Researcher: The target is an integron protein from Sphingomonas: MRSILLATFLLAGCNFATVESNVQTPDAQETPEALAPSARGVRVGEGGPGFAACQSQARVDGPQAGAGAVPMLDAPFDGAAMVVALPQGAALRVCTRTIDQRWLGVVVPREGVDCGVDARLDRPRTYAGPCASGWIAANAVRLTG

The starting design is a 71-residue minibinder: DEEIRKEVRKIIIEILKEIVKEELKESGLYEYFKAIGSPELEYYYYDEAYYKYYDFFKALQRFLYNYIANQ

A model of the two together, with the target as the first chain:
């Protein structure tokens, strides 16, 4: 009598509900929220005080920029939010790149505005200047200097 | 030169892989991260770890460059 009641209580004790009700969805193709990329600022000054905060000049130049604009994203990750769409030939300052070199962290120069990207920094920091910044696919960019 | 820099980068990436693995194990997320199997997500986290330990990695990169260059 007591053993049957205990077994019935344990089966009704929501072991399935506990296992099935955890907040992570068990879809291996989906990135769970705990692992989802978030917006990442563009680091400047990585070359040290001997170099400009954004060392390289470039422009948007790639096959995907043909009829449309190339997105500049808020994180170096496909599906990140778009900061701005950049037209073919748009001038860029390249400040950093991801360790796999697939993404460039850039600042978009604006006429008549000092973006602060020529300054020499003694250590890296996140870009906080007045110009737009973000991440663009390296294969959509050609370095010019 | 560029060949030495490429070799140093490979070594840095291998260290970053171990750091990310250990940190995700500590948070209980590593097996899920591994099951996703997204190279883009993996390198996103390697890059996050690189910046978390930036001074260490800059010193290590300088040391490795000089060590390889003097072989």
């Amino acid at each position: 009598m007591r053993s049957i009641l205990l077994a019935t209580f344990l089966l009704a004790g929501c072991n399935f509900a506990t296992v099935e009700s955890n907040v992570q969805t068990p879809d291996a193709q989906e990135t769970p929220e705990a692992l989802a990329p978030s917006a990442r600022g563009v680091r400047v000054g990585e070359g040290g005080p001997g170099f400009a905060a954004c060392q390289s000049q470039a422009r948007v130049d790639g096959p995907q920029a043909g009829a449309g604009a190339v997105p500049m994203l808020d994180a170096p990750f496909d599906g990140a939010a778009m900061v701005v769409a950049l037209p073919q030939g748009a001038a860029l300052r390249v400040c950093t790149r991801t360790i796999d070199q697939r993404w460039l962290g850039v600042v978009v120069p604006r006429e008549g505005v000092d973006c602060g990207v020529d300054a020499r920094l003694d250590r890296p920091r996140t870009y906080a200047g007045p110009c737009a910044s973000g991440w663009i696919a390296a294969n959509a960019v050609r370095l010019t200097g | 030169d560029e060949e030495i820099r490429k070799e140093v980068r490979k070594i840095i990436i291998e260290i970053l892989k171990e750091i990310v693995k250990e940190e995700l194990k500590e948070s209980g997320l590593y097996e899920y991260f591994k099951a996703i199997g997204s190279p883009e997500l993996e390198y996103y986290y390697y890059d996050e770890a690189y910046y978390k330990y930036y001074d260490f990695f800059k010193a290590l990169q300088r040391f490795l460059y000089n060590y390889i260059a003097n072989q």

Where do they meet?

Modeller: Mostly along target loops. The binder's second helix lies against target Thr31, Pro32, Ala34 and Leu35, while its third runs past target Pro37, Arg40, Phe77 and Ile99 toward Pro124. All structures and outcomes here are computed predictions about the interface, not measurements.

Researcher: What comes of giving the binder glutamine in place of Tyr32 and tryptophan in place of Tyr54?

Modeller: That variant ranks better and becomes the running best. Both tyrosines' hydrogen bonds to the target backbone disappear, and Gln32 makes only light contact, but Trp54 rests against target Glu46 and Pro124. Its broader ring may suit that patch, though either replacement could be responsible.

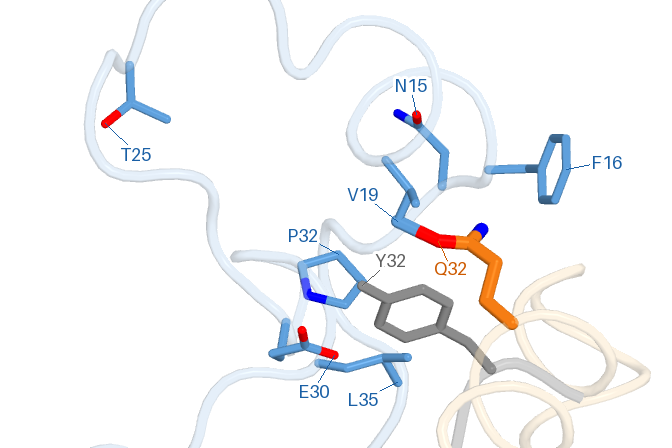
Glutamine in place of Tyr32 near target Thr25, Pro32 and Leu35, with the old side chain gray, the new orange and the target blue. The close-ups each come from a single predicted structure, whose polar contacts are dashed; the text goes by what most predictions agree on, which may be fewer bonds.

Researcher: And leucine in place of Glu26, with proline in place of Leu41?

Modeller: It ranks far worse, with no reliable placement on the target. Binder Glu26 has no lasting contact, whereas Leu41 touches target Pro37. Proline lacks a backbone amide hydrogen and may disrupt the third helix.

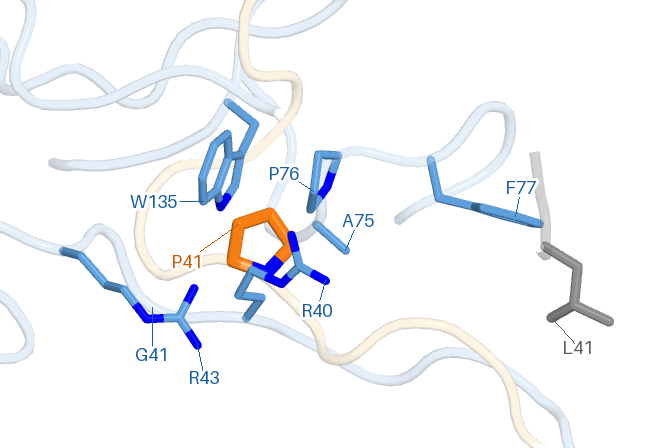
Proline in place of Leu41, overlaid on the earlier pose, with target Arg40, Pro76 and Phe77.

Researcher: What about methionine in place of Glu23 and tyrosine in place of Glu48?

Modeller: The pair is predicted to impair binding greatly. Met23 gains contact with target Pro32 and Tyr48 hydrogen-bonds to the backbone of target Glu30, but the binder shifts and loses salt bridges to target Arg40 and Arg102. The new contacts apparently cannot compensate.

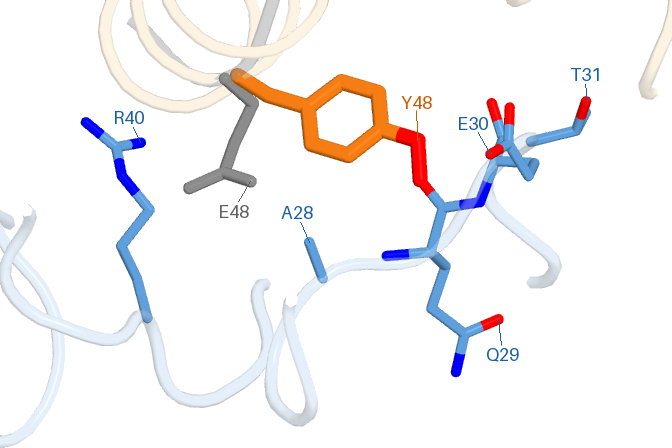
Tyrosine in place of Glu48, with the old binder overlaid on the new pose, near target Glu30 and Arg40.

Researcher: Phenylalanine in place of Glu23 and asparagine in place of Ser27?

Modeller: This ranks worse. Neither position holds a steady contact before or after. Binder Ile36 leaves target Thr31 and binder Tyr51 gains a hydrogen bond, but the contacts offer no clear explanation.

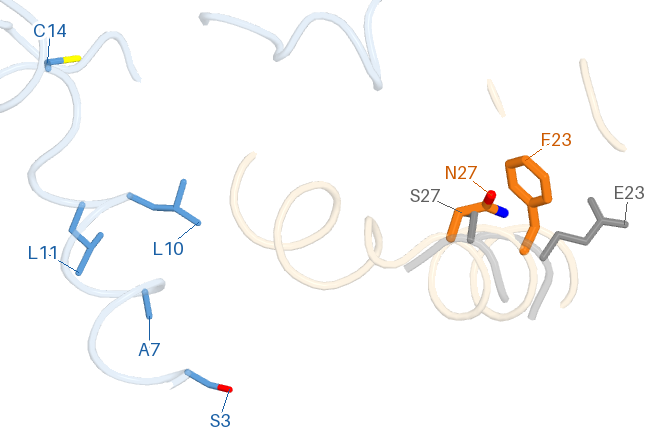
Phenylalanine in place of Glu23 and asparagine in place of Ser27, with target Ala7, Leu10 and Leu11.

Researcher: How does methionine in place of Ser27 fare with histidine in place of Trp54?

Modeller: It ranks worse. Met27 picks up target Leu11, but His54 touches only target Glu46, where tryptophan also reaches Pro124. The smaller ring may cover that patch less well.

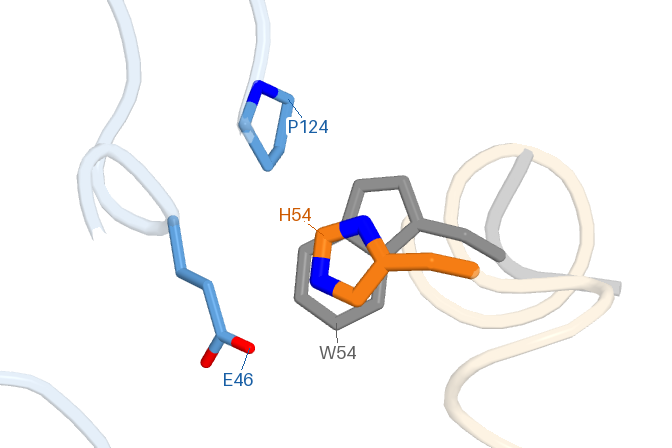
Histidine in place of Trp54, beside target Glu46 and Pro124.

Researcher: Suppose it has isoleucine in place of Phe33 and arginine in place of Lys52?

Modeller: Then it ranks far worse. Ile33 still meets target Leu35, and position 52 has no stable partner either way. The binder moves, however, losing contacts with target Thr31 and Ala34 and a hydrogen bond to Gln101. A branched side chain may seat the second helix differently from a flat ring.

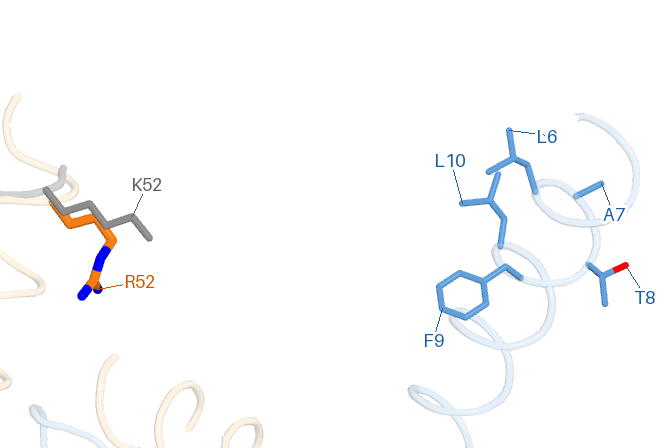
Arginine in place of Lys52, with target Leu6, Phe9 and Leu10.

Researcher: What does glutamate in place of Tyr51 do alone?

Modeller: It is predicted to improve binding and is carried forward. Tyrosine simply lies against target Arg43; glutamate keeps that contact and adds a salt bridge. The charge pairing plausibly outweighs the losses as the pose shifts, including binder Glu48's bridge to target Arg40.

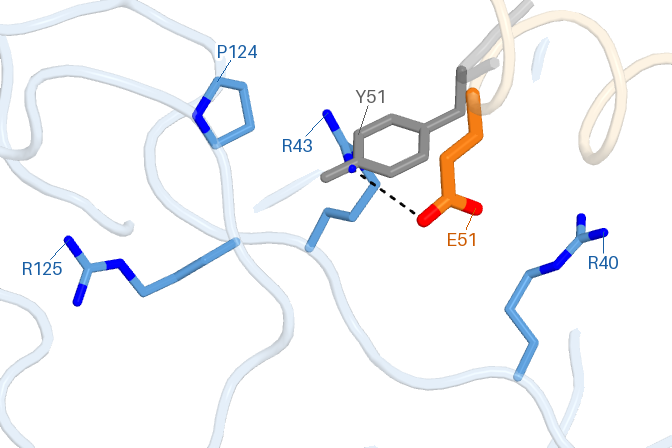
Glutamate in place of Tyr51, near target Arg40 and Arg43.

Researcher: And glutamine in place of Asp47?

Modeller: That ranks worse than the running best. Glutamine retains contact with target Thr98 and the hydrogen bond to the backbone of Ile99, but the binder shifts and position 47 stops packing against Ile99. The longer side chain may fit less well in these surroundings.

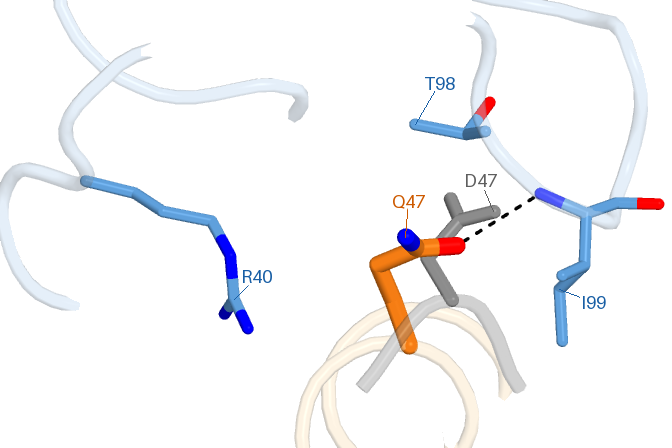
Glutamine in place of Asp47, with target Arg40, Thr98 and Ile99.

Researcher: Lysine in place of Ser27?

Modeller: The ranking is essentially unchanged, so the running best stays. The pose moves, but neither side chain keeps hold of the target, leaving the added charge without an evident partner.

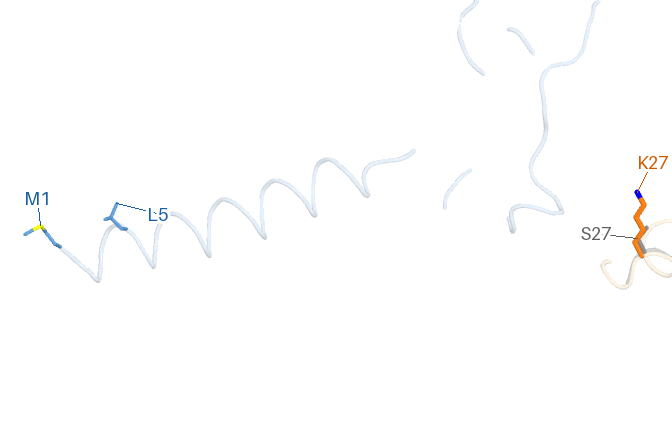
Lysine in place of Ser27, with target Met1 and Leu5.

Researcher: What follows from lysine in place of Leu41 and phenylalanine in place of Tyr43?

Modeller: The variant ranks far worse, and its pose is uncertain. In the running best, Leu41 lies against target Thr31 and Pro37, and Tyr43 against target Ile99 and Asp100. Putting a charge into leucine's largely nonpolar contact could be costly, though the two effects are not separated.

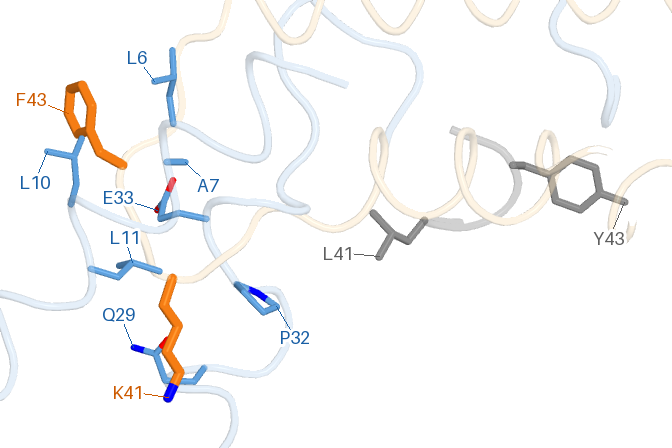
Lysine in place of Leu41 and phenylalanine in place of Tyr43, overlaid on the earlier pose, with target Gln29, Pro32 and Glu33.

Researcher: How about leucine in place of Tyr44 and phenylalanine in place of Tyr45?

Modeller: Together they are predicted to impair binding severely. Nonpolar contacts with target Leu35 and Pro37 survive in a shifted pose, and Leu44 reaches target Pro76 and Phe77. But hydrogen bonds to target Ser38 and the Leu35 backbone vanish, suggesting that one or both tyrosine hydroxyls help anchor this stretch.

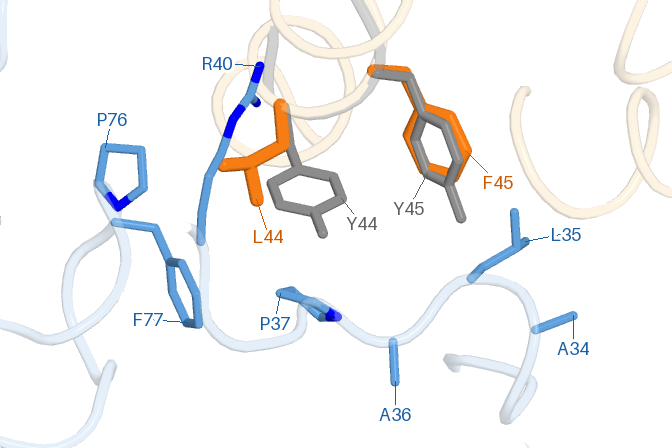
Leucine in place of Tyr44 and phenylalanine in place of Tyr45, near target Leu35, Pro37 and Arg40.

Researcher: And phenylalanine in place of Tyr43 with arginine in place of Glu48?

Modeller: It ranks about level and is not kept. Phe43 preserves the contacts with target Ile99 and Asp100, while Arg48, like the glutamate, only grazes target Arg40. This tolerance makes binder Lys41 the likelier cause of the earlier drop with Phe43.

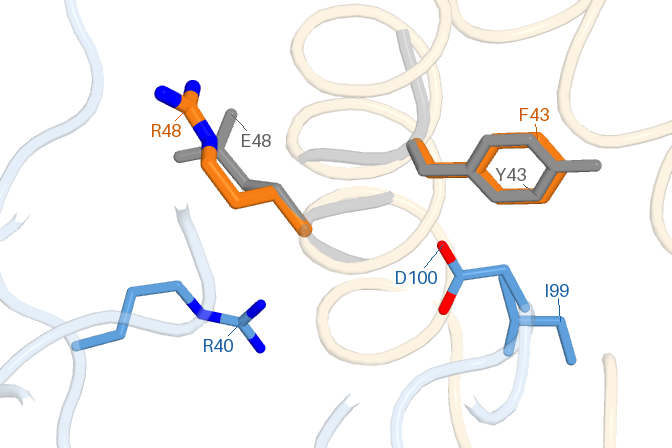
Phenylalanine in place of Tyr43 and arginine in place of Glu48, with target Arg40, Ile99 and Asp100.

Researcher: What happens with valine in place of Tyr46 and glutamine in place of Asp47?

Modeller: This ranks better, and both join the running best. Val46 brushes target Ile99, where tyrosine has no steady contact, and Gln47 keeps the hydrogen bond to that residue's backbone. The binder shifts, bringing its Tyr44 against target Phe77 and its Glu48 against target Arg40. Since Gln47 alone ranks worse, valine appears to make the difference, perhaps by letting the helix settle differently.

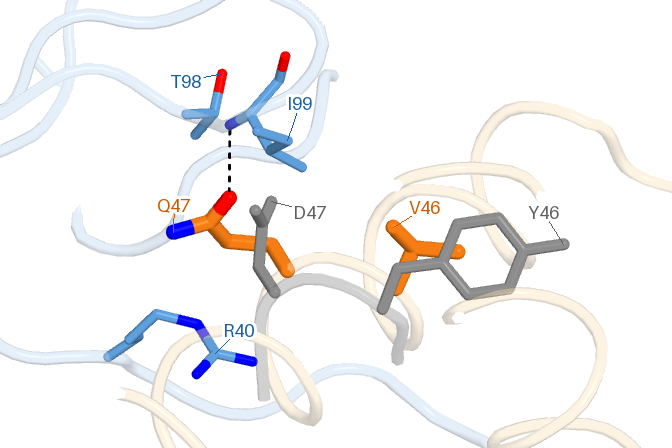
Valine in place of Tyr46 and glutamine in place of Asp47, near target Arg40, Thr98 and Ile99.

Researcher: Tryptophan in place of Glu40 and phenylalanine in place of Tyr44?

Modeller: That ranks far worse, and no dependable pose emerges. In the running best, Glu40 and Tyr44 hydrogen-bond to the target backbone at Asp78 and Ser38 respectively, and both touch target Phe77. The missing hydroxyl, tryptophan's bulk or both may be responsible.

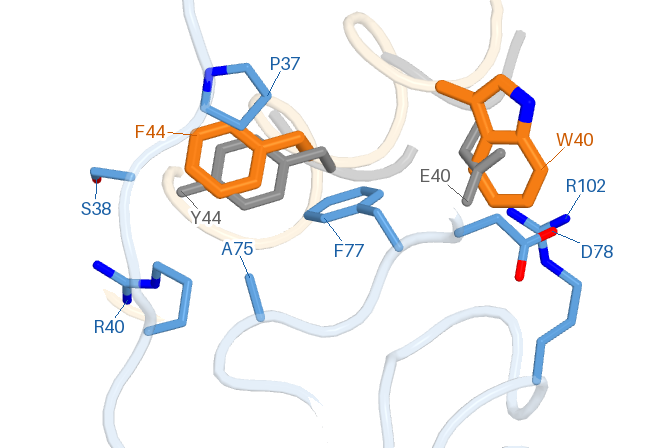
Tryptophan in place of Glu40 and phenylalanine in place of Tyr44, with target Ser38, Phe77 and Asp78.

Researcher: What of isoleucine in place of Phe33 and valine in place of Gln47?

Modeller: It also ranks far worse and cannot be placed with confidence. Valine's side chain cannot reproduce glutamine's hydrogen bond to the backbone of target Ile99, and isoleucine removes the ring beside target Leu35. Both variants with Ile33 fall sharply, though neither isolates it.

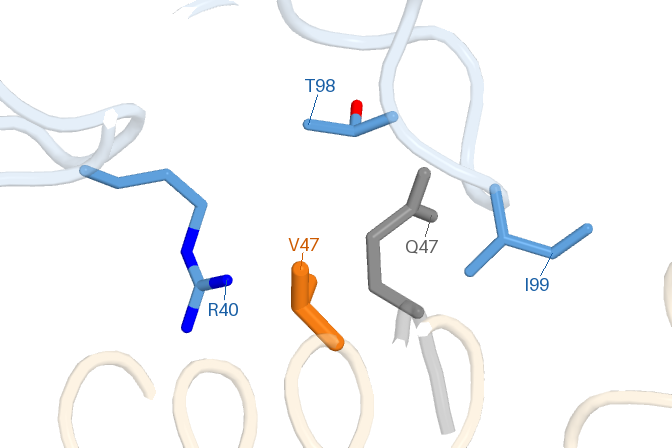
Valine in place of Gln47, with target Arg40, Thr98 and Ile99.

Researcher: And lysine in place of Ser27 with methionine in place of Tyr43?

Modeller: These are predicted to improve binding, and both are kept. Lys27 finds no steady partner, and Met43 touches target Asp100 as tyrosine does. Lysine's earlier neutrality hints at the flexible methionine, but the contacts do not explain the gain; binder Glu40 even loses its hydrogen bond to target Asp78.

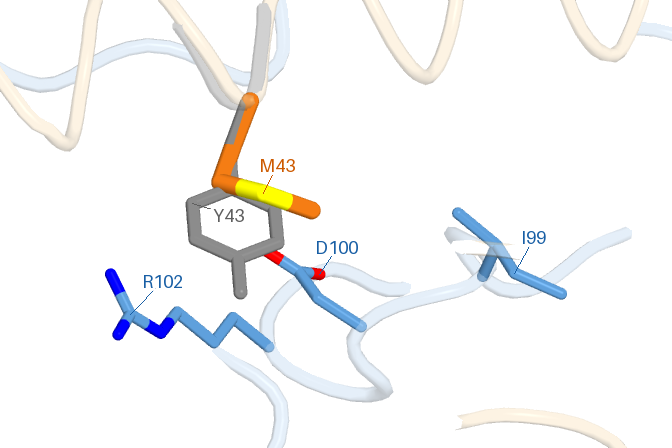
Methionine in place of Tyr43, near target Ile99, Asp100 and Arg102.

Researcher: How do alanine in place of Ile36 and tyrosine in place of Val46 compare?

Modeller: They rank far worse. Ile36 covers target Thr31 and Pro32, whereas the short alanine merely skims target Glu30. Position 46 still grazes target Ile99, but packing against target Phe77 is lost elsewhere. Tyr46 also recreates the earlier unfavorable pairing with Gln47, so both replacements may contribute.

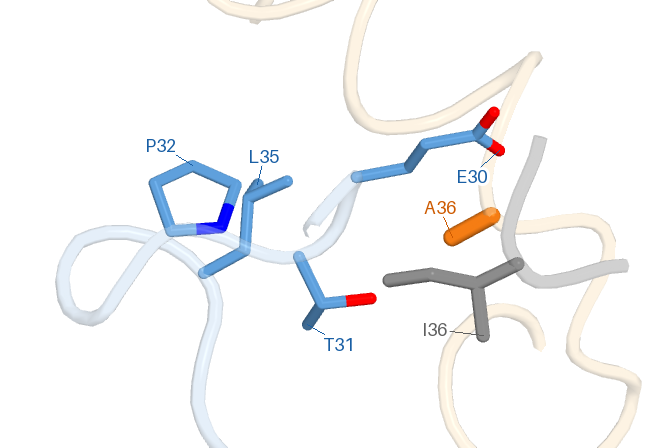
Alanine in place of Ile36, with target Glu30, Thr31 and Pro32.

Researcher: Proline in place of Arg9 and leucine in place of Glu40?

Modeller: Predicted binding is strongly impaired. Pro9 loses arginine's contacts with target Ile99 and Gln101 and may distort the first helix. Leu40 still meets target Phe77 and removes a negative charge near target Asp78, but any benefit seems overwhelmed in the shifted pose.

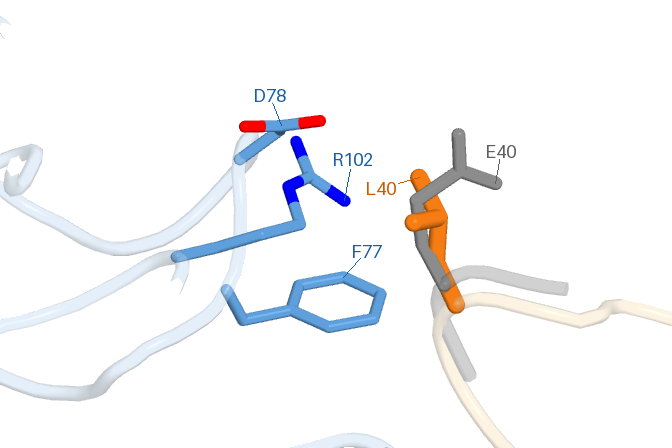
Leucine in place of Glu40, near target Phe77, Asp78 and Arg102.

Researcher: What about threonine in place of Ile13 and valine in place of Tyr50?

Modeller: The ranking hardly moves, and neither is adopted. Both original residues rest on target Ile99. Val50 still does, while Thr13 only brushes it, suggesting some latitude in size here.

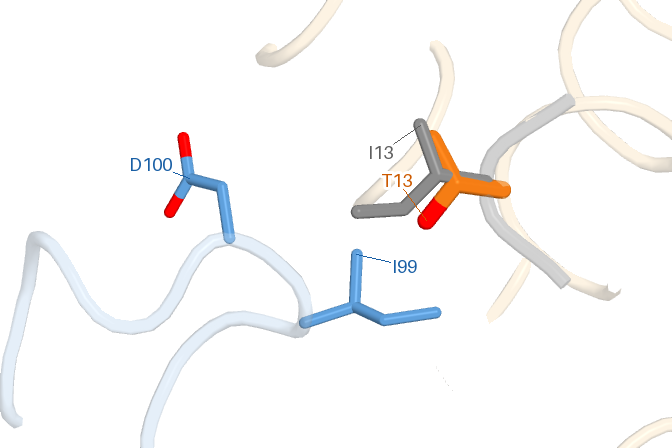
Threonine in place of Ile13, with target Ile99 and Asp100.

Researcher: Where does that leave the design?

Modeller: The overall best carries Lys27, Gln32, Met43, Val46, Gln47, Glu51 and Trp54. It ranks far better than the start, with a confidently predicted interface.

Its sequence is: DEEIRKEVRKIIIEILKEIVKEELKEKGLYEQFKAIGSPELEMYYVQEAYEKYWDFFKALQRFLYNYIANQ

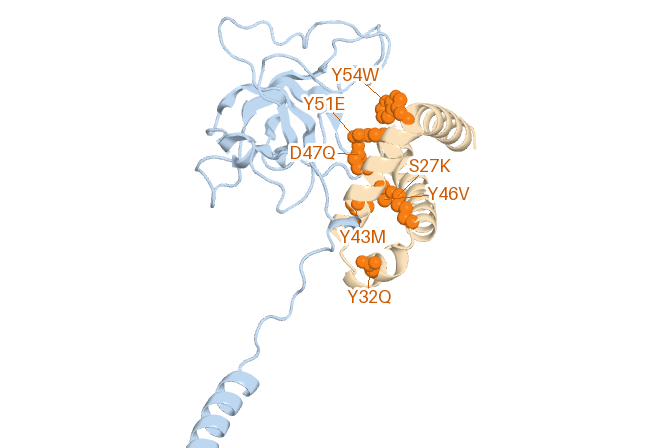
The whole complex, with the target pale blue, the binder pale orange and side chains differing from the start as orange spheres.

Researcher: What does this target want from a binder?

Modeller: The predictions favor nonpolar packing combined with hydrogen bonds to the target backbone. Binder Leu29, Phe33, Ile36 and Leu41 cover the target stretch from Thr31 to Pro37. Tyrosines at binder positions 44 and 45 bond to target Ser38 and Leu35. Position 47 favors a polar side chain that reaches the backbone of target Ile99, with glutamine favored only alongside valine at 46.

Binder glutamates at 48 and 51 complement target Arg40 and Arg43, and a broad ring at 54 spans target Glu46 and Pro124. Binder positions 13, 43 and 50 appear more tolerant.

Although the evidence comes from paired replacements, the predictions argue against proline in the helices, a charge at 41, isoleucine at 33, a tiny side chain at 36, and stripping the hydroxyls from 44 and 45.